# Nanobody replacements at a tryptophan site on an Acidilobus protein

A tryptophan set in a helix is the landmark of this site, with leucines and a phenylalanine nearby and loops carrying acidic side chains. The target is a tRNA intron endonuclease catalytic domain-containing protein from Acidilobus, and the binder is a 115-residue nanobody. All structures and binding outcomes here are computed predictions, with nothing measured.

Target sequence: MPESPSDPYEEAYSLIKEKGDWLGALNALEKRQADFVLFLVYYDLKRRGKRVRLGPRPRTLLLEDRPGKIAEVLVLSEGTIVRPLEIAEWSRLAVSDSHDPVVAVVDESGGVTYYEARTVKELT

Starting nanobody: QVQLQESGGGLVQPGGSLRLSCAASGSPVRLYIIGWYRQPPGKQREWVATITPDDIIQYADSVKGRFAISRDNAKNTVYLQMNDLKPEDTAVYYCNALRLRRVSWGQGTQVTVSS

A model of the two together, with the target as the first chain:
Amino acid sequence: MPESPSDPYEEAYSLIKEKGDWLGALNALEKRQADFVLFLVYYDLKRRGKRVRLGPRPRTLLLEDRPGKIAEVLVLSEGTIVRPLEIAEWSRLAVSDSHDPVVAVVDESGGVTYYEARTVKELT
Amino acid sequence: QVQLQESGGGLVQPGGSLRLSCAASGSPVRLYIIGWYRQPPGKQREWVATITPDDIIQYADSVKGRFAISRDNAKNTVYLQMNDLKPEDTAVYYCNALRLRRVSWGQGTQVTVSS
Repeated sequence: MPESPSDPYEEAYSLIKEKGDWLGALNALEKRQADFVLFLVYYDLKRRGKRVRLGPRPRTLLLEDRPGKIAEVLVLSEGTIVRPLEIAEWSRLAVSDSHDPVVAVVDESGGVTYYEARTVKELT
Repeated sequence: QVQLQESGGGLVQPGGSLRLSCAASGSPVRLYIIGWYRQPPGKQREWVATITPDDIIQYADSVKGRFAISRDNAKNTVYLQMNDLKPEDTAVYYCNALRLRRVSWGQGTQVTVSS
């Protein structure tokens, strides 16, 4: 039996991978109240062959590049207003969970750019 | 907000060809995931082809090898070249433009394949 689609992001990914049906993927995500912007990053990482799952904090994903090497990806779109302290606090929490903090920015065309977001203590 | 207008539909004999156009205005078409869909008489709308901003192209199995999607950024237009047309291809053809969570549709163009 196929596994129950408890993960709307994997369901949407399959619609695009197998059928190219982006409208169907959007509709499936909206039906389950999932975040389409988060999905764009999920899709970008999955199509690059990465292991990706939902992260522990809102708007985050976990990317496992190798066993035990986990990045936590915070997803932001252009036009999203964030305060710098929110990024700093999120980064600290990710590090405390042994995740490498990464910010993904989704532009207006759906392109994704990735930035390392670790605290830098010494700049001399 | 992007606005879309399809054109190029018509009556054609089996084995014939048509080229549909999806002309965009108000925004560059290259920013959008563009899909072609069709609605056969009395049936639900079905997906036909997709082109993404980074030129990933996919087709439904029923049209693979006969249809070709392309984008001309200078003309702000996406095309669907339809070859070896069959009566089963008879439908109203729609394009849509998807960016993030927004979907814009064209009005549709009728394609009829009949003797």

In the starting model, binder Ile33 in CDR1 rests on target Trp22, while Leu98 and Arg99 in CDR3 reach the target's hydrophobic patch and Glu108, respectively. Framework Tyr37, Trp47 and Trp105, with CDR2 Thr50 and Gln58, engage the target between Ile16 and Leu23.

## Round 1: leucine 98 to tyrosine

One would expect leucine 98 to tyrosine to bind far more weakly than the starting design. Leu98 nestles against target Trp22, Leu26 and Phe36, whereas the variant cannot be placed reliably. A larger, polar-tipped ring may not fit there.

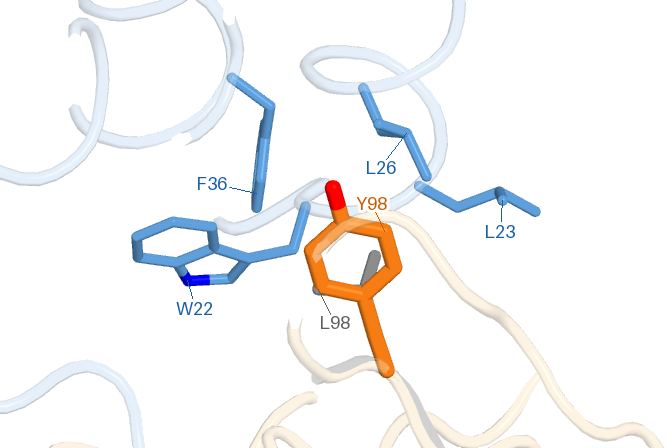
Leucine 98 (gray) to tyrosine (orange), overlaid on the earlier pose, with target Trp22, Leu23, Leu26 and Phe36 in blue. In every panel, a dashed line is a polar contact in that particular model; the discussion ignores those that don't recur across predictions.

## Round 2: aspartate 54 to tryptophan

The prediction is that aspartate 54 to tryptophan leaves binding about unchanged. Asp54 only grazes target Arg47, while tryptophan lies against target Trp22 and Gly110. Binder Gln58 loses its hydrogen bond to the target's Lys17 backbone, perhaps cancelling the gain.

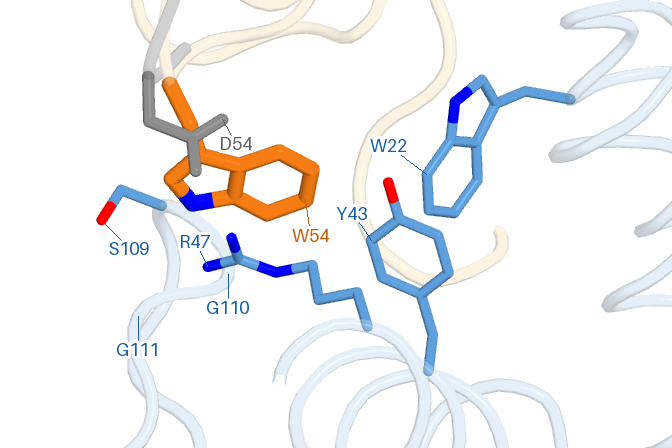
Aspartate 54 to tryptophan, near target Trp22, Tyr43, Arg47 and Gly110.

## Round 3: arginine 30 to lysine

With arginine 30 to lysine, predicted binding is preserved. Neither side chain holds a lasting target contact. Binder Leu98 and Arg99 lose their packing against target Trp22 and Ser109, respectively, at no apparent cost.

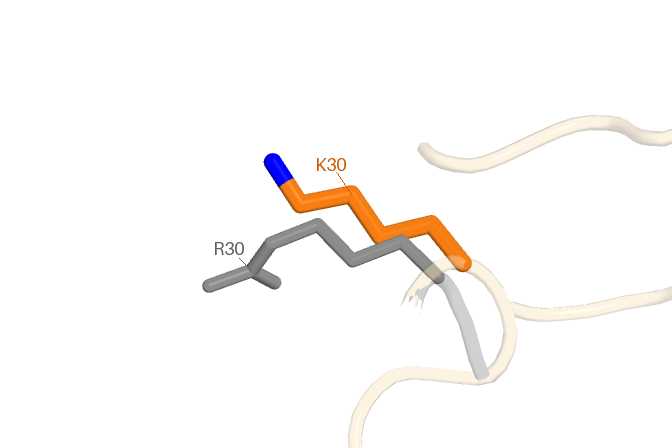
Arginine 30 to lysine, with no target residue close enough to draw.

## Round 4: asparagine 96 to tryptophan

Judged against the starting design, asparagine 96 to tryptophan confers little change in modelled binding. Asn96 brushes target Leu23, and the indole reaches target Trp22. This looks like a trade, since binder Leu98 lets go of target Leu26, and binder Arg99 of target Ser109.

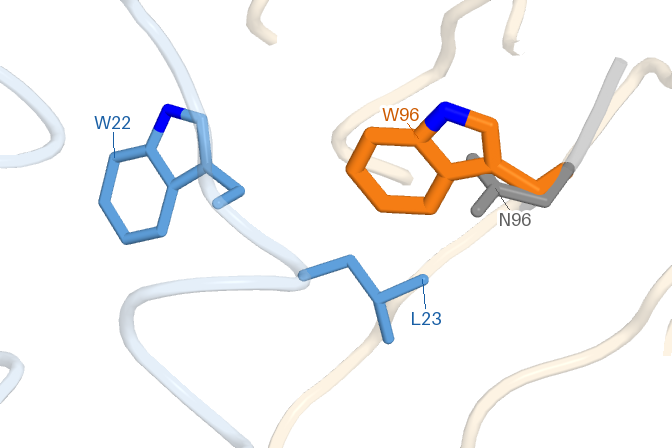
Asparagine 96 to tryptophan, beside target Trp22 and Leu23.

## Round 5: isoleucine 33 to serine, isoleucine 56 to tyrosine, valine 103 to phenylalanine

One would expect these replacements together to weaken binding greatly. Beforehand, Ile33 rests on target Trp22, Ile56 skims target Tyr43 and Val103 meets target Leu23; afterward, no dependable complex emerges. Lost hydrophobic cover or added aromatic bulk could be responsible, and the starting design stays.

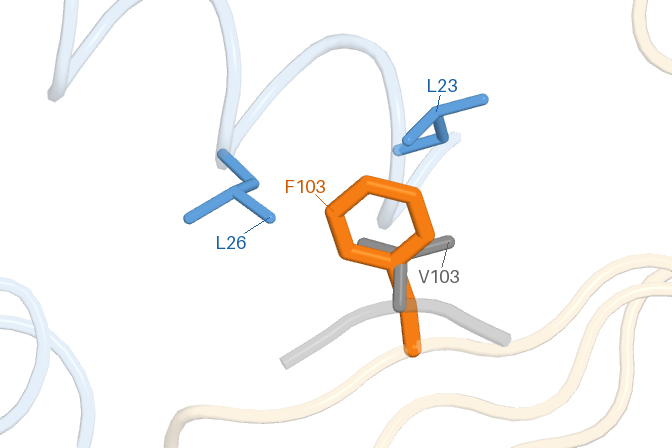
Valine 103 to phenylalanine, with target Leu23 and Leu26.

## Round 6: arginine 101 to serine

The prediction is that arginine 101 to serine strengthens binding. Arginine makes only glancing contact with target Leu26 and Phe36, while serine settles against Phe36. A small neutral residue probably suits this hydrophobic surface better than a long charged one. Ser101 is carried forward.

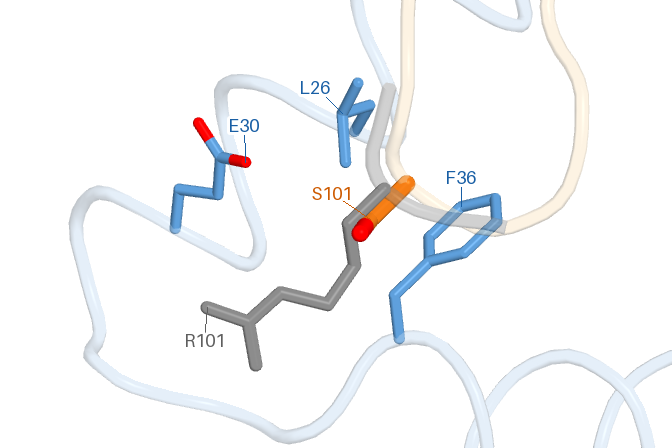
Arginine 101 to serine, near target Leu26, Glu30 and Phe36.

## Round 7: valine 103 to serine

With valine 103 to serine, computed binding matches the best design so far. Packing against target Leu23 fades, binder Leu98 leaves target Leu26 and Phe36, and binder Trp47 loses a hydrogen bond to the target's Gly20 backbone. These losses do not explain the neutral result. Valine stays.

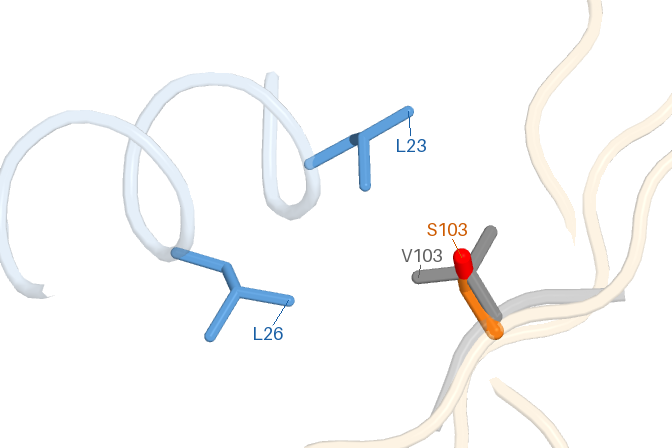
Valine 103 to serine, beside target Leu23 and Leu26.

## Round 8: leucine 31 to arginine

Judged against the best design so far, leucine 31 to arginine confers no clear change in predicted binding. Arginine keeps leucine's contact with target Ser109 and adds a salt bridge to target Glu108. The cost of stripping water from the charges may offset their attraction, and the replacement is not kept.

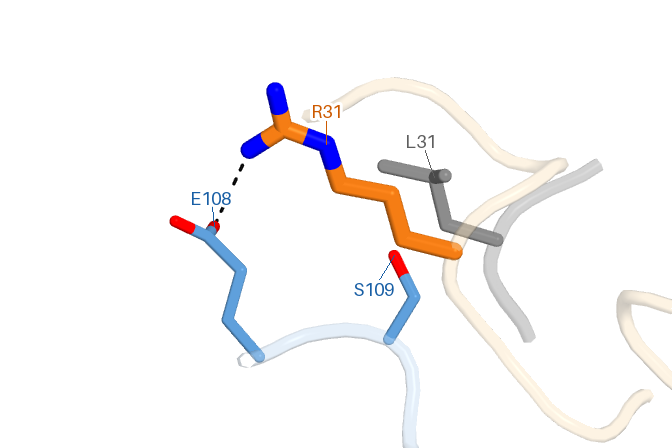
Leucine 31 to arginine, with target Glu108 and Ser109.

## Round 9: isoleucine 33 to valine

One would expect isoleucine 33 to valine to bind about as tightly as the best design so far. Both branched hydrophobic side chains sit against target Trp22, suggesting that isoleucine's extra carbon contributes little. Ile33 remains.

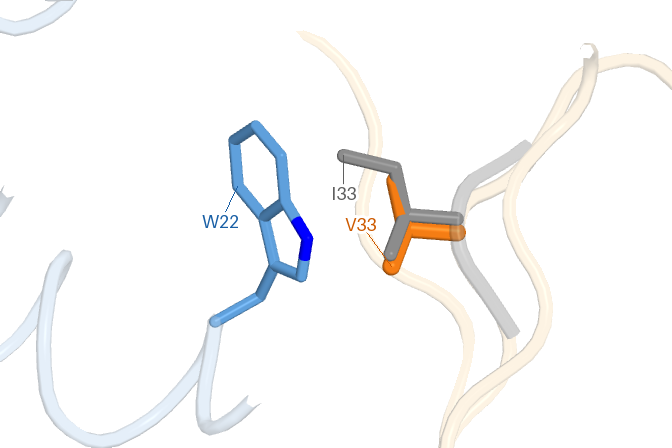
Isoleucine 33 to valine, beside target Trp22.

## Round 10: leucine 100 to isoleucine, serine 101 to arginine, valine 103 to threonine

The prediction is that this combination weakens binding, so it is dropped. Ile100 keeps leucine's contact with target Glu108 and adds target Val37 and Leu40. However, Arg101 and Thr103 scarcely reach target Phe36 and Leu23, where their predecessors pack, and binder Leu98 loses target Leu26 and Phe36. Restoring arginine plausibly contributes, given round 6, though the other replacements may also matter.

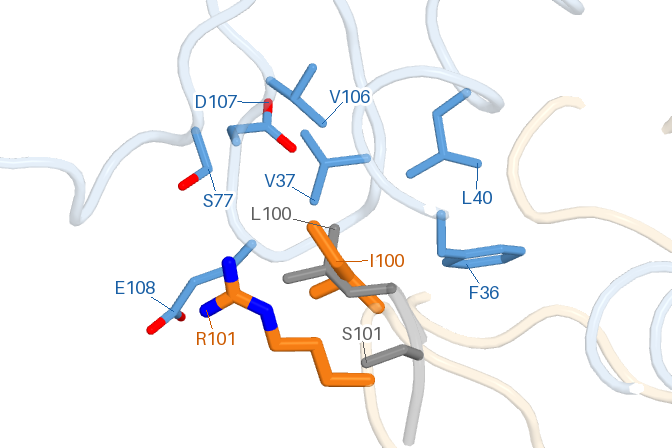
Leucine 100 to isoleucine and serine 101 to arginine, near target Phe36, Val37, Leu40 and Glu108.

## Round 11: serine 101 to valine

With serine 101 to valine, predicted binding is sharply diminished. Serine lies against target Phe36, but the valine variant finds no trustworthy placement. Since arginine also trails serine, small size or backbone freedom may count for more here than hydrophobicity.

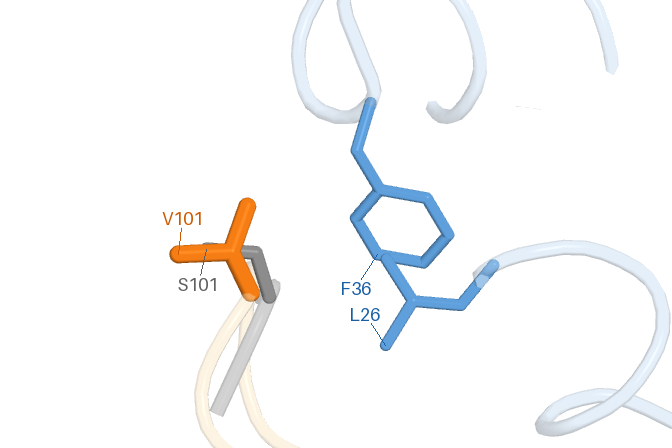
Serine 101 to valine, with target Leu26 and Phe36.

## Round 12: leucine 31 to threonine

Judged against the best design so far, leucine 31 to threonine confers improved modelled binding. Contact with target Ser109 actually becomes lighter, so the contacts do not account for the gain. A compact polar side chain may be more comfortable beside this polar loop. Thr31 is carried forward.

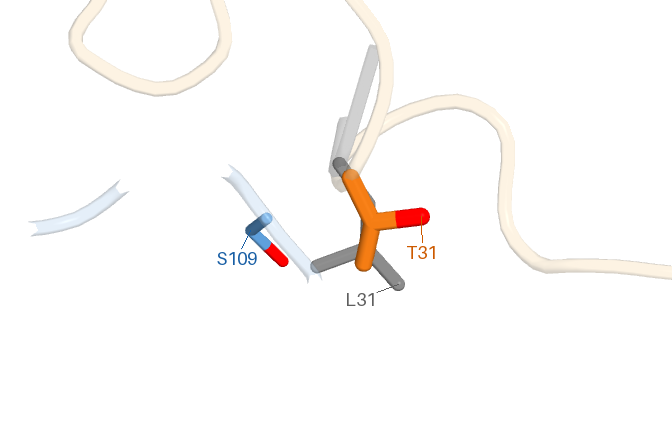
Leucine 31 to threonine, beside target Ser109.

## Round 13: aspartate 55 to glycine, leucine 100 to tyrosine, arginine 102 to aspartate

One would expect this variant to bind more tightly than the best design so far. Where Leu100 meets only target Glu108, Tyr100 also lies against target Phe36, Val37, Leu40, Ser77 and Val106, and hydrogen-bonds to the target's Glu78 backbone. Binder positions 55 and 102 have no persistent target contact before or after.

Elsewhere, binder Thr52, Pro53 and Leu98 gain packing with target Trp22, Ser109 and Leu23, respectively. Leu98 leaves Trp22, and binder Arg99 stops packing against target Glu108 and Ser109. Tyrosine seems well matched to a hydrophobic hollow with a polar rim, but this round cannot separate the replacements. All three are carried forward.

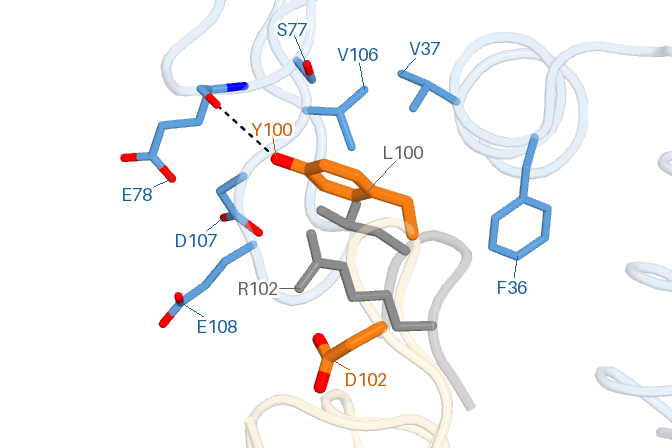
Leucine 100 to tyrosine and arginine 102 to aspartate, with target Phe36, Val37, Ser77, Glu78, Val106 and Glu108.

## Round 14: threonine 50 to isoleucine, proline 53 to aspartate, valine 103 to alanine

The prediction is that these replacements weaken binding severely. Thr50 hydrogen-bonds to the target's Gly20 backbone, Pro53 meets target Ser109, and Val103 now just brushes target Leu26. The variant has no convincing bound arrangement. Losing the threonine hydroxyl or proline's rigidity could matter, but neither is tested alone.

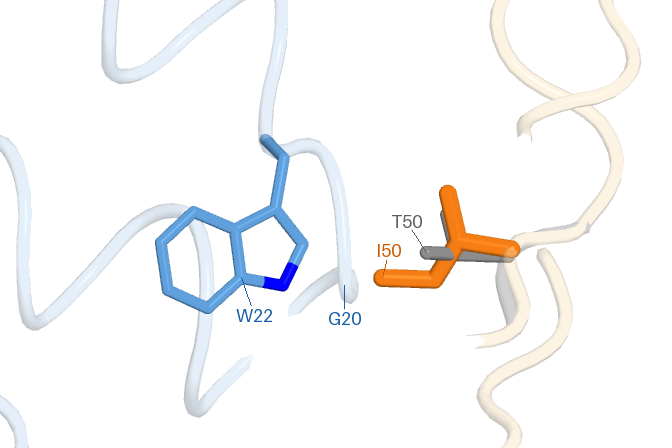
Threonine 50 to isoleucine, overlaid on the earlier pose, with target Gly20 and Trp22.

## Round 15: threonine 52 to tryptophan

With threonine 52 to tryptophan, computed binding is greatly diminished. Thr52 already sits against target Trp22, and the variant's position on the target becomes uncertain. There is probably too little room for another indole.

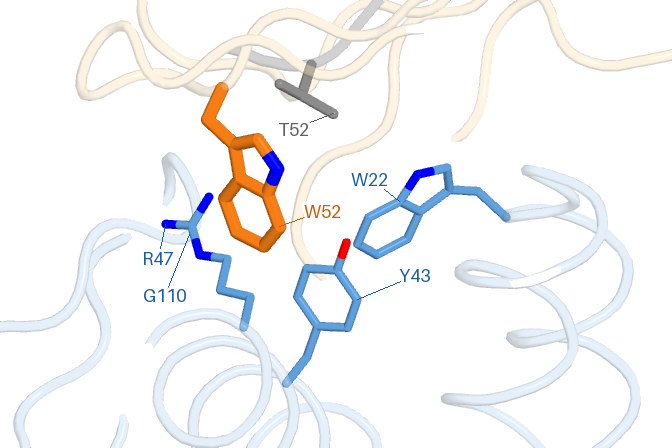
Threonine 52 to tryptophan, near target Trp22, Tyr43, Arg47 and Gly110.

## Round 16: proline 53 to asparagine, aspartate 54 to glutamate, leucine 98 to tryptophan

Judged against the best design so far, this set confers much weaker predicted binding. Beforehand, Pro53 contacts target Ser109, Asp54 forms a salt bridge with target Arg47, and Leu98 fits among target Leu23, Leu26 and Phe36. No reliable complex results. Crowding at position 98 would echo round 1, although the CDR2 replacements may share the blame.

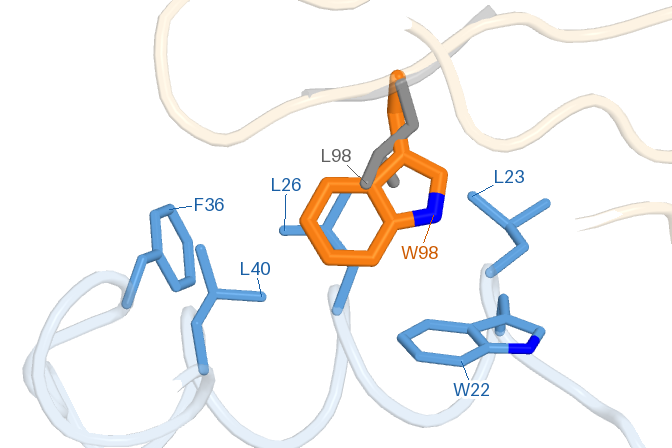
Leucine 98 to tryptophan, with target Trp22, Leu23, Leu26, Phe36 and Leu40.

## Round 17: tyrosine 100 to phenylalanine

One would expect tyrosine 100 to phenylalanine to bind more weakly than the best design so far. The ring keeps target Val37, Ser77 and Glu108 but loses target Phe36, Leu40, Val106 and the Glu78 backbone hydrogen bond. New packing of binder Arg99 on target Glu108 and binder Val103 on target Leu23 does not compensate. Only the hydroxyl is removed, which suggests that it helps seat the whole ring.

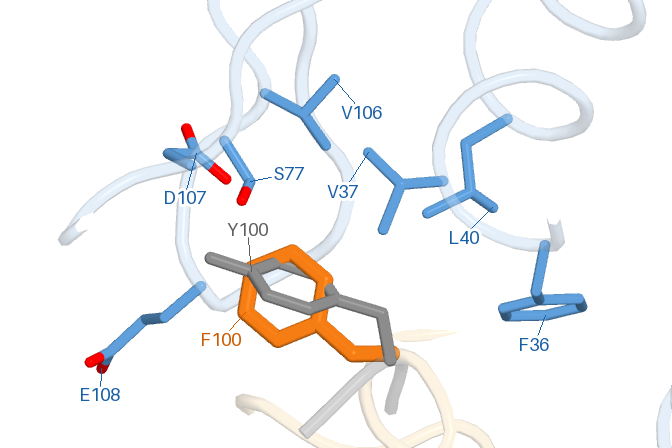
Tyrosine 100 to phenylalanine, near target Phe36, Val37, Leu40, Ser77, Val106 and Glu108.

## The final design and what the target favors

The best design overall comes from round 13 and is predicted to bind far better than the start, with a confidently modelled interface. Its new residues are Thr31, Gly55, Tyr100, Ser101 and Asp102.

Final sequence: QVQLQESGGGLVQPGGSLRLSCAASGSPVRTYIIGWYRQPPGKQREWVATITPDGIIQYADSVKGRFAISRDNAKNTVYLQMNDLKPEDTAVYYCNALRYSDVSWGQGTQVTVSS

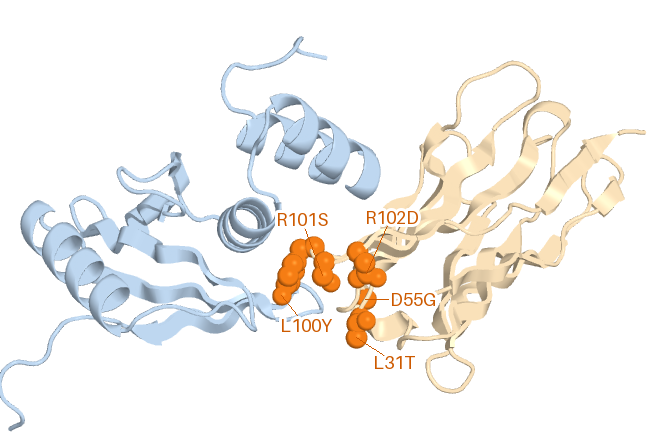
The final complex, with the target pale blue, the binder pale orange and side chains that differ from the start as orange spheres.

In CDR3, the predictions favor leucine at 98 against the target's hydrophobic patch, tyrosine at 100 for both ring and hydroxyl, and a small serine at 101 beside target Phe36. Around target Trp22 they favor modest side chains: isoleucine or valine at binder position 33 and threonine at 52. Threonine is also preferred at binder position 31, next to target Ser109.

The modelled interface further rests on binder Tyr37, Trp47, Thr50 and Gln58, which hydrogen-bond to target backbone, and on binder Trp105 against target Leu23. Binder Asp54 and Arg99 pair with target Arg47 and Glu108, respectively. Most of these supporting positions go untested.

The predictions argue against large aromatics at binder positions 52 and 98, valine or arginine at 101, and removing the hydroxyl at 100. Extra contacts alone, as with Arg31, Trp54 or Trp96 in the binder, bring no predicted gain.